The target is an MGMT family protein from Solirubrobacterales, and the sequence shown may be one domain of it. The family is named after a DNA-repair enzyme.

Target sequence: MAGSANDARIRAQVLDIVRRLQVGRLTTHQAIGDELDVPARYVAYILSREDDPAVPVHRVVREDGSVGGGRRAAALRGALQVEGVPLDDRGRVTDLATRFERPVLDAESRADPATPPERSPLPER

The site combines two helical stretches with nearby loops. Small or greasy residues (A74, A75, G78, A79, V82) lie close to polar and charged ones (H58, R71, R72, E83), and a loop adds D51 and P53.

The binder is a 65-residue minibinder made of helices.

Starting design: NLSKSEEDIKLIIKVIYNVALYGGDYKKVLELLRKLLKSGNSEEAVKKAIKVIKEIMKELEEEAQ

The two are predicted to dock like this:
Amino acid sequence: MAGSANDARIRAQVLDIVRRLQVGRLTTHQAIGDELDVPARYVAYILSREDDPAVPVHRVVREDGSVGGGRRAAALRGALQVEGVPLDDRGRVTDLATRFERPVLDAESRADPATPPERSPLPER
Amino acid sequence: NLSKSEEDIKLIIKVIYNVALYGGDYKKVLELLRKLLKSGNSEEAVKKAIKVIKEIMKELEEEAQ
Repeated sequence: MAGSANDARIRAQVLDIVRRLQVGRLTTHQAIGDELDVPARYVAYILSREDDPAVPVHRVVREDGSVGGGRRAAALRGALQVEGVPLDDRGRVTDLATRFERPVLDAESRADPATPPERSPLPER
Repeated sequence: NLSKSEEDIKLIIKVIYNVALYGGDYKKVLELLRKLLKSGNSEEAVKKAIKVIKEIMKELEEEAQ
């Protein structure tokens, strides 16, 4: 099981990626998961627990353009509609490919030396 | 800086999220959105937000039954 420092780092990276998405730009849980080498469902879990309304979680959708179900689903679809993102009758983004943005980590976030990673003692040459 | 229209859109989205997450006093929220509608810069976004909030409240009432 990964330590709490590693989980906190992954969460911070997910939120950093999402905060950088601008109005009308989208990405997917799978794309974020691929960038961070974590399962897409873990990305979805992190975002589902985010309560800060300033974090634009509605800009992260599934690969088929859908949002999650439940009580939040109407708010997520509504936020997309307010931003001018078209949805079909089933609530799926219809133009995801044209709005898609690859996740990019901030180089400074990756290079933070203040949080020591778990390290193996290796001879480095 | 963000344009005034973009600032209004961010506020509108924050309002939508707060209604969905916390079930706030949606009548006060609707009144705020109607005031923004008179500003003119975000008219289409405000109209959409009002419709969305009504849909959220309808779904919440149906779930409570």

Its helices 1 and 3 face the target. On helix 1, the binder's I12, I13, I16 and Y17 reach the target's V82, A79, A75 and H58. On helix 3, K48, V52, I56 and L60 run from Q81 and V82 to R71. Every structure and outcome here is computed, not measured: each verdict comes from a model's view of the predicted interface, and no experiment has confirmed any of them. The incumbent is the best design so far, and each mutant is built on it and compared with it.

What happens when L21, on helix 1, is shortened by the mutation L21V?
Result: This mutant is less likely to bind, by the model, and the incumbent stays. L21 only grazes the target's D51, and with V21 the model finds no dependable placement. Valine, smaller and branched close to the helix, may fill this spot less well.

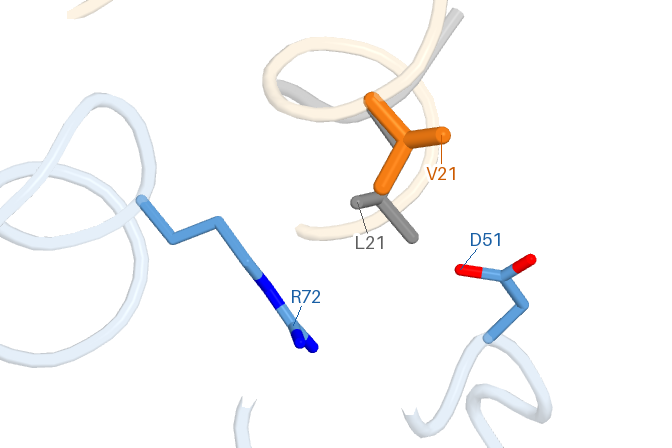
Close-up of L21V with the target's D51 and R72; the old side chain is gray, the new one orange and the target blue. Each close-up shows one of several predicted models, with close polar atoms joined by dashes; the text follows the consensus of the predictions, so the two can differ.

How does helix 1 respond to two polar replacements, I16Q/Y22K?
Result: Computed binding goes down, so the incumbent is kept. I16 packs against the target's A75, while Y22 has no steady contact. The mutant gets no reliable pose. Polar glutamine probably suits the greasy surface at A75 poorly, though the pair can't be separated.

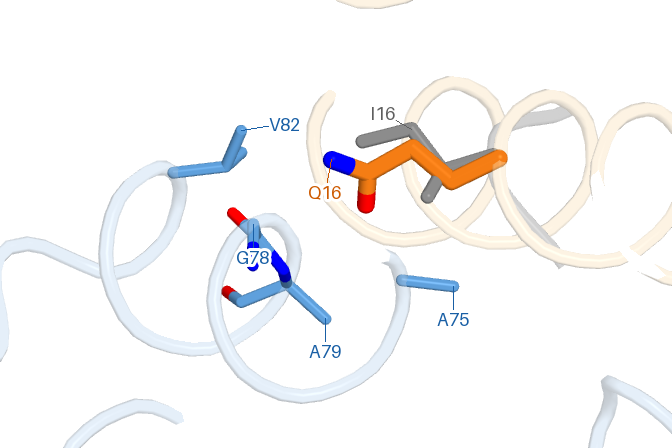
Close-up of I16Q with the target's A75, G78, A79 and V82.

What if the aromatic residue moves along helix 1, as in K14Y/Y17A?
Result: The mutant is predicted to impair binding, and the incumbent remains. Y17 packs on the target's P53 and A75 and hydrogen-bonds to H58's side chain and backbone; K14 rests on P53. No trustworthy pose replaces these contacts. Alanine is too small to do Y17's work, which may explain the drop, but K14Y could contribute.

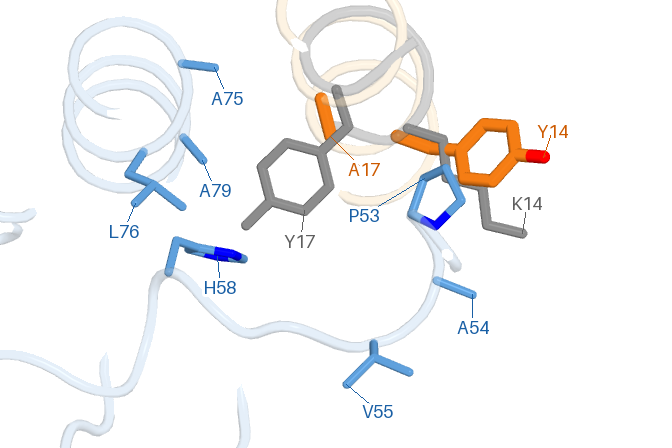
Close-up of K14Y and Y17A with the target's P53, A54, V55, H58, A75, L76 and A79.

Can a large aromatic stand in for an acid near the end of helix 3, as in E63W?
Result: By the model, binding is less likely, and the incumbent holds. E63 lightly touches the target's R71, and W63 yields no convincing pose. Tryptophan gives up the negative charge that complements arginine, a plausible reason for the loss.

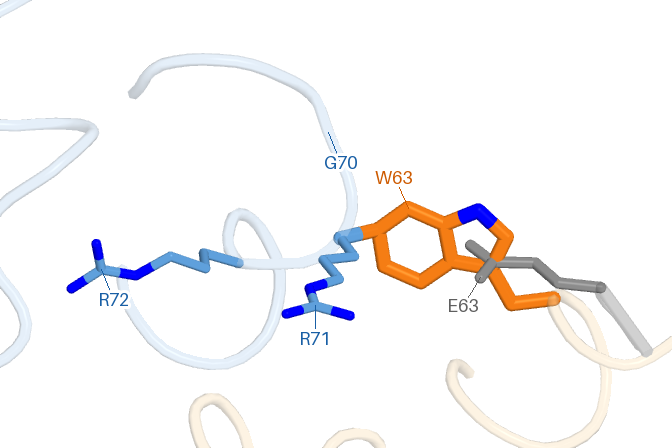
Close-up of E63W with the target's G70, R71 and R72.

Is there room for a bigger side chain at A20, on helix 1, as A20L would need?
Result: Computed binding falls, and the incumbent is unchanged. A20 sits lightly against the target's R71 and A75; with L20 the pose is no longer dependable. The extra bulk may simply not fit.

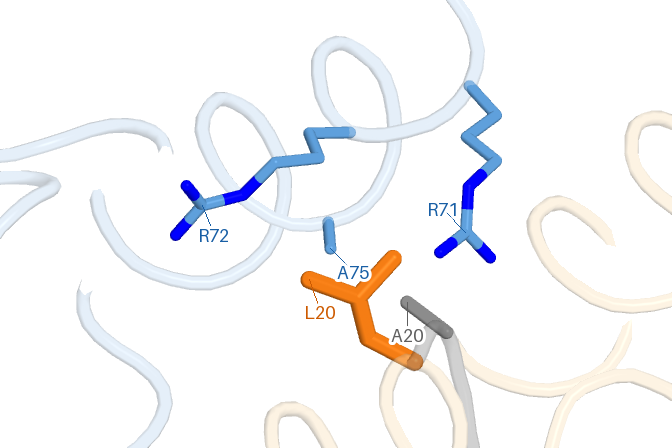
Close-up of A20L with the target's R71, R72 and A75.

What does K48I do, trading charge for grease at the start of helix 3?
Result: This mutant is more likely to bind, by the model, and becomes the incumbent. K48 hydrogen-bonds to the backbone of the target's Q81 and packs on V82. I48 gives up the hydrogen bond but packs on both residues, and the binder's I9 now reaches V82 too. A greasy side chain probably suits V82 better.

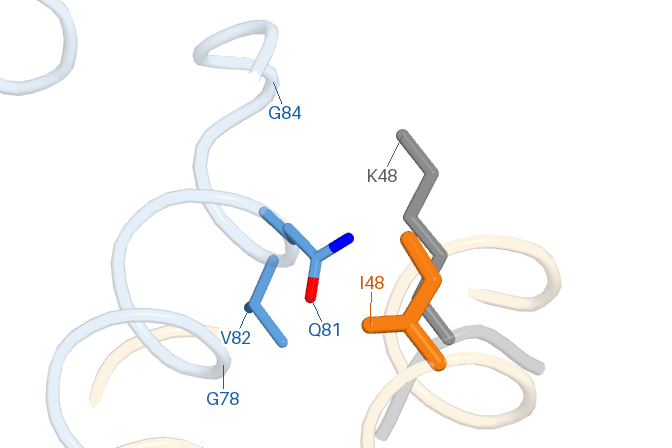
Close-up of K48I with the target's G78, Q81, V82 and G84.

Do two charge-preserving swaps, K14R/E63D, change anything?
Result: Predicted binding is essentially unchanged, so the incumbent stays. K14 packs on the target's P53 and A54; R14 keeps only P53. Position 63 has no steady contact before or after. Keeping both charges may be why so little shifts.

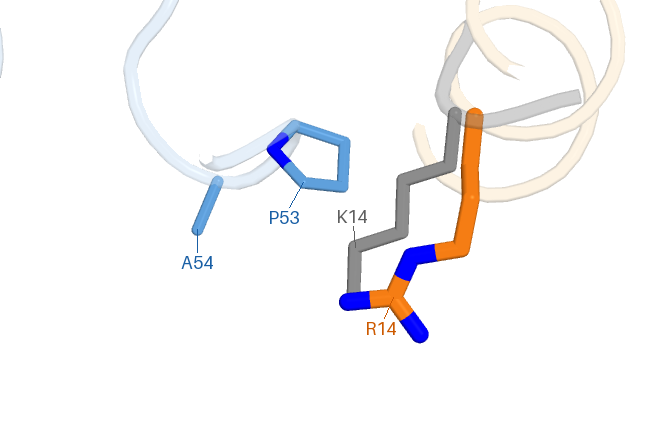
Close-up of K14R with the target's P53 and A54.

How does the interface take Y22R/A45W, one mutation on helix 1 and one on helix 3?
Result: Computed binding drops sharply, and the incumbent is retained. Y22 brushes the target's D51 and A45 brushes V82, but the mutant has no credible pose. Tryptophan's bulk in place of a small alanine may be disruptive, although Y22R could share the blame.

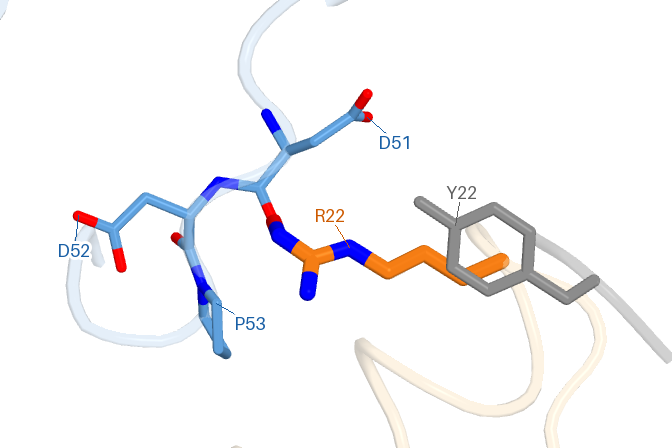
Close-up of Y22R with the target's D51, D52 and P53.

What follows from removing a negative charge on helix 3 with E59Q?
Result: The mutation is predicted to improve binding by a large margin, and this mutant is the new incumbent. E59 has no steady contact; Q59 lightly touches the target's R71 and A74. Nearby, the binder's E55 packs on A74 and forms a salt bridge with R77, while I13 loses H58. These modest changes don't fully explain so large a gain.

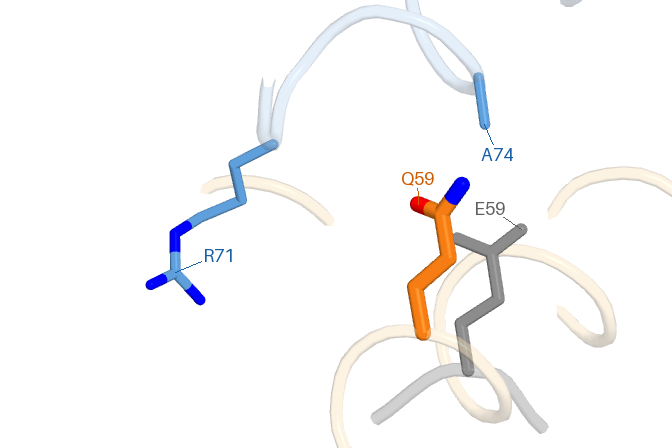
Close-up of E59Q with the target's R71 and A74.

What if three contact-side positions change together, as A20K/A45F/I56V?
Result: By the model, this mutant is far less likely to bind, and the incumbent stands. A20 lightly meets the target's R71 and A75, A45 lightly meets V82, and I56 packs on A75. None of the replacements has a reliable pose. Larger side chains at the two alanines may crowd the interface, but the three effects can't be separated.

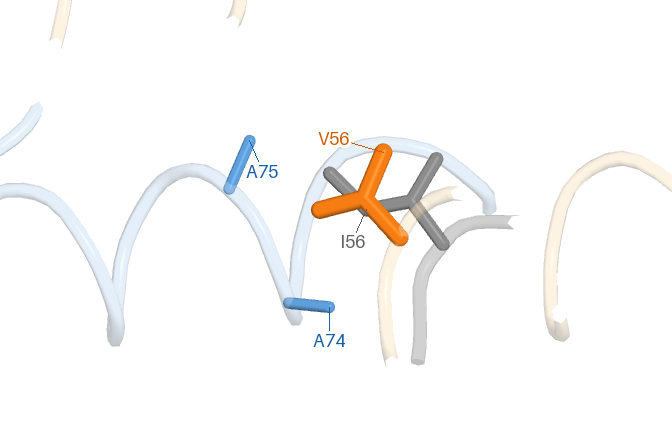
Close-up of I56V, laid onto the earlier design's pose, with the target's A74 and A75.

Does helix 1 need the hydroxyl of Y17, and the full size of I13? The mutant is I13V/Y17F.
Result: Computed binding goes up, and the pair is carried forward as the incumbent. V13 keeps I13's contacts with the target's A79, V82 and E83. F17 loses both hydrogen bonds to H58 but still packs on it, on P53 and on A79, and adds V57, A75 and L76. E6 and K10 now reach V23, and I9 reaches E83, while E55 loses its salt bridge with R77. Broader aromatic packing may outweigh the lost hydrogen bonds.

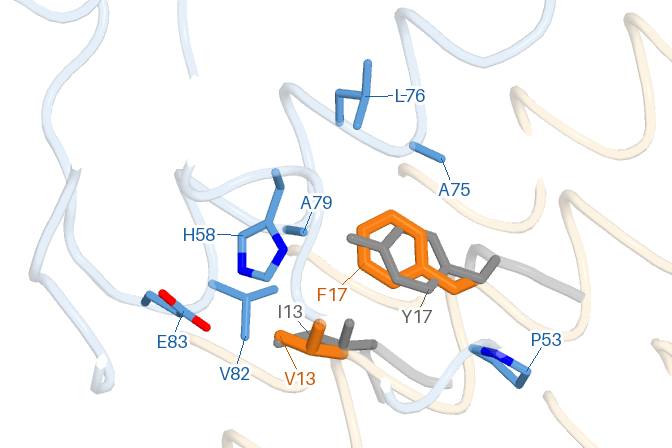
Close-up of I13V and Y17F with the target's P53, H58, A75, L76, A79, V82 and E83.

What do K10I/V29T/E55Q do, spread over all three helices?
Result: The mutant is predicted to impair binding, so the incumbent is kept. K10 loses the target's V23 when it becomes I10, and E55 loses A74 when it becomes Q55; position 29 touches nothing steadily. E6, V13 and F17 also drop contacts with V23, V82 and V57. These losses fit the decline, but no single mutation can be blamed.

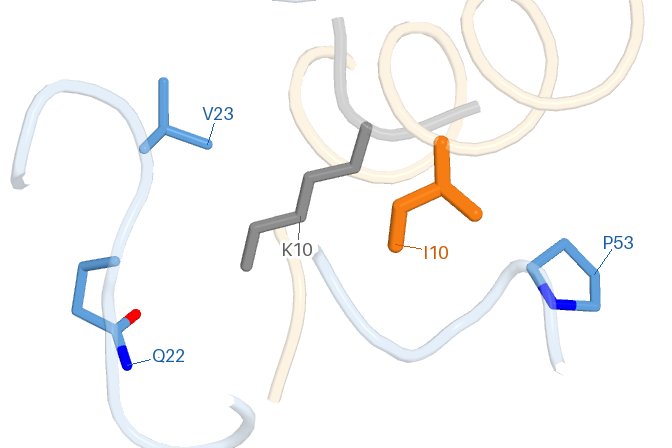
Close-up of K10I with the target's Q22, V23 and P53.

Can a lysine exploit the acidic D51? The mutant is L21K/S42L.
Result: Binding is less likely, by the model, and the incumbent stays. L21 packs on the target's D51, P53 and R72. K21 hydrogen-bonds to D51's backbone but loses P53 and R72; Y22 loses its own hydrogen bond to that backbone, and F17 loses V57. L42, in a loop, makes no steady contact. Lysine's positive charge may sit poorly near R72.

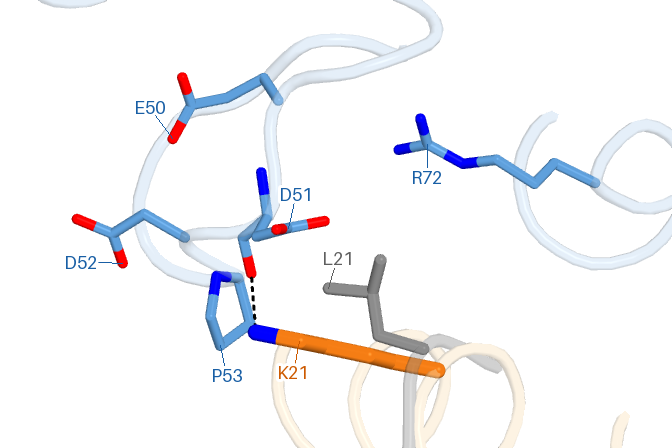
Close-up of L21K with the target's E50, D51, D52, P53 and R72.

How do three reshaped contacts, I9M/L21I/Q59H, work together?
Result: Computed binding falls steeply, and the incumbent remains. M9 swaps the target's V82 for V23 and keeps E83. I21 only grazes D51, losing P53 and R72. H59 packs on G70 and R71, and E55 regains R77, yet E6 and K10 lose V23 and V13 loses V82. The weaker hold at position 21 may matter, but the mutations aren't tested apart.

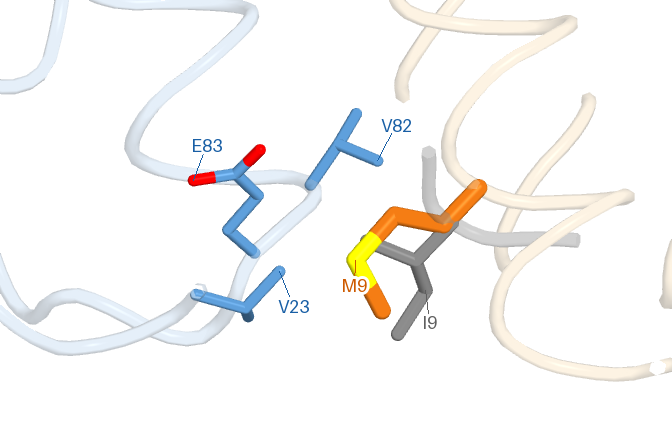
Close-up of I9M with the target's V23, V82 and E83.

What if lysine at position 21 comes with two charge changes elsewhere, as L21K/G24E/E43K?
Result: Binding is predicted to suffer, and the incumbent is unchanged. K21 merely skims the target's D51, where L21 packs on D51, P53 and R72. Positions 24 and 43 have no steady contact before or after. E6 loses V23, F17 loses P53, and Y22 loses its hydrogen bond to D51's backbone. Trading a greasy side chain for a charged one probably costs packing.

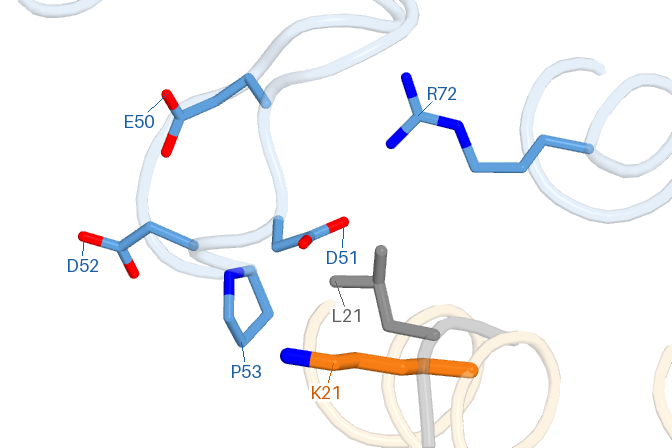
Close-up of L21K with the target's E50, D51, D52, P53 and R72.

What does I9M/K10I/L60H do at the two ends of the interface?
Result: The mutant is predicted to improve binding and becomes the incumbent. M9 keeps the target's V82 and E83, and I10 keeps V23, although E6 loses it. L60 only brushes R71, whereas H60 packs on it and hydrogen-bonds to it; Q59 also hydrogen-bonds to R71's backbone. Histidine's polarity may suit R71 better than leucine, but the gain belongs to the trio.

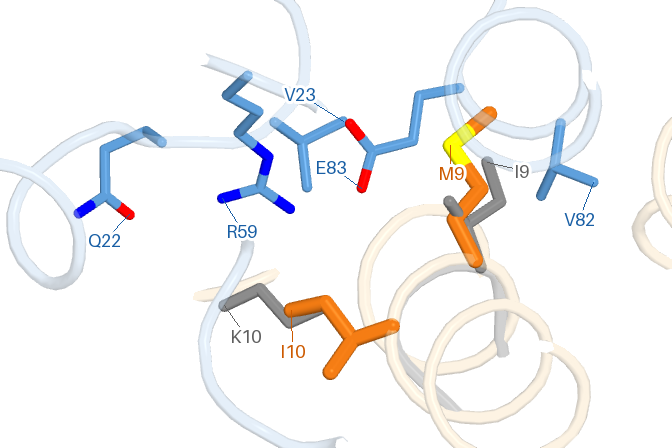
Close-up of I9M and K10I with the target's Q22, V23, R59, V82 and E83.

This last mutant is the best design overall, with predicted binding far better than the start. It carries I9M, K10I, I13V, Y17F, K48I, E59Q and L60H.

Final design: NLSKSEEDMILIVKVIFNVALYGGDYKKVLELLRKLLKSGNSEEAVKIAIKVIKEIMKQHEEEAQ

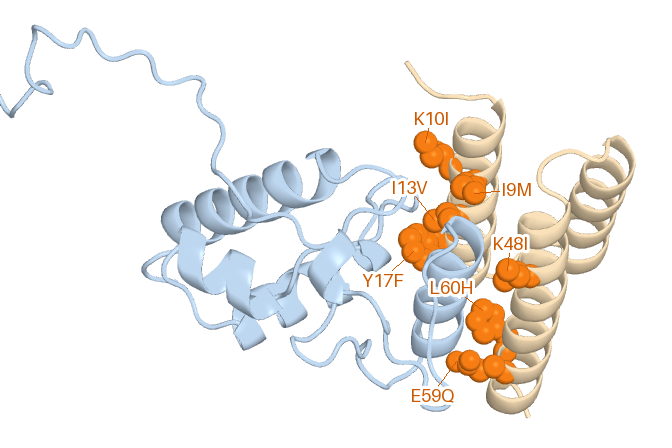
The whole final complex, with the target pale blue, the binder pale orange and the side chains that differ from the start shown as orange spheres.

What does this target want from a binder? The predictions favor a greasy face on helix 1: M9, I12 and V13 around V82, I16 on A75, and an aromatic at 17 among P53, H58 and A79. Phenylalanine does well there, though it was tested alongside I13V. Leucine is the safest choice at 21, since valine alone lowers predicted binding and isoleucine and lysine appear only in losing combinations. Y22 is worth keeping for its hydrogen bond to D51's backbone.

On helix 3, isoleucine at 48 suits Q81 and V82, and glutamine at 59 is strongly favored; both were tested alone. Around R71, polar or acidic partners look suitable: H60, with the doubt that it came in a trio, and E63, which also forms a salt bridge in the final model. Avoid bulk at A20, where leucine alone does harm, and be wary of it at A45, where large aromatics appear only in mutants that fare far worse.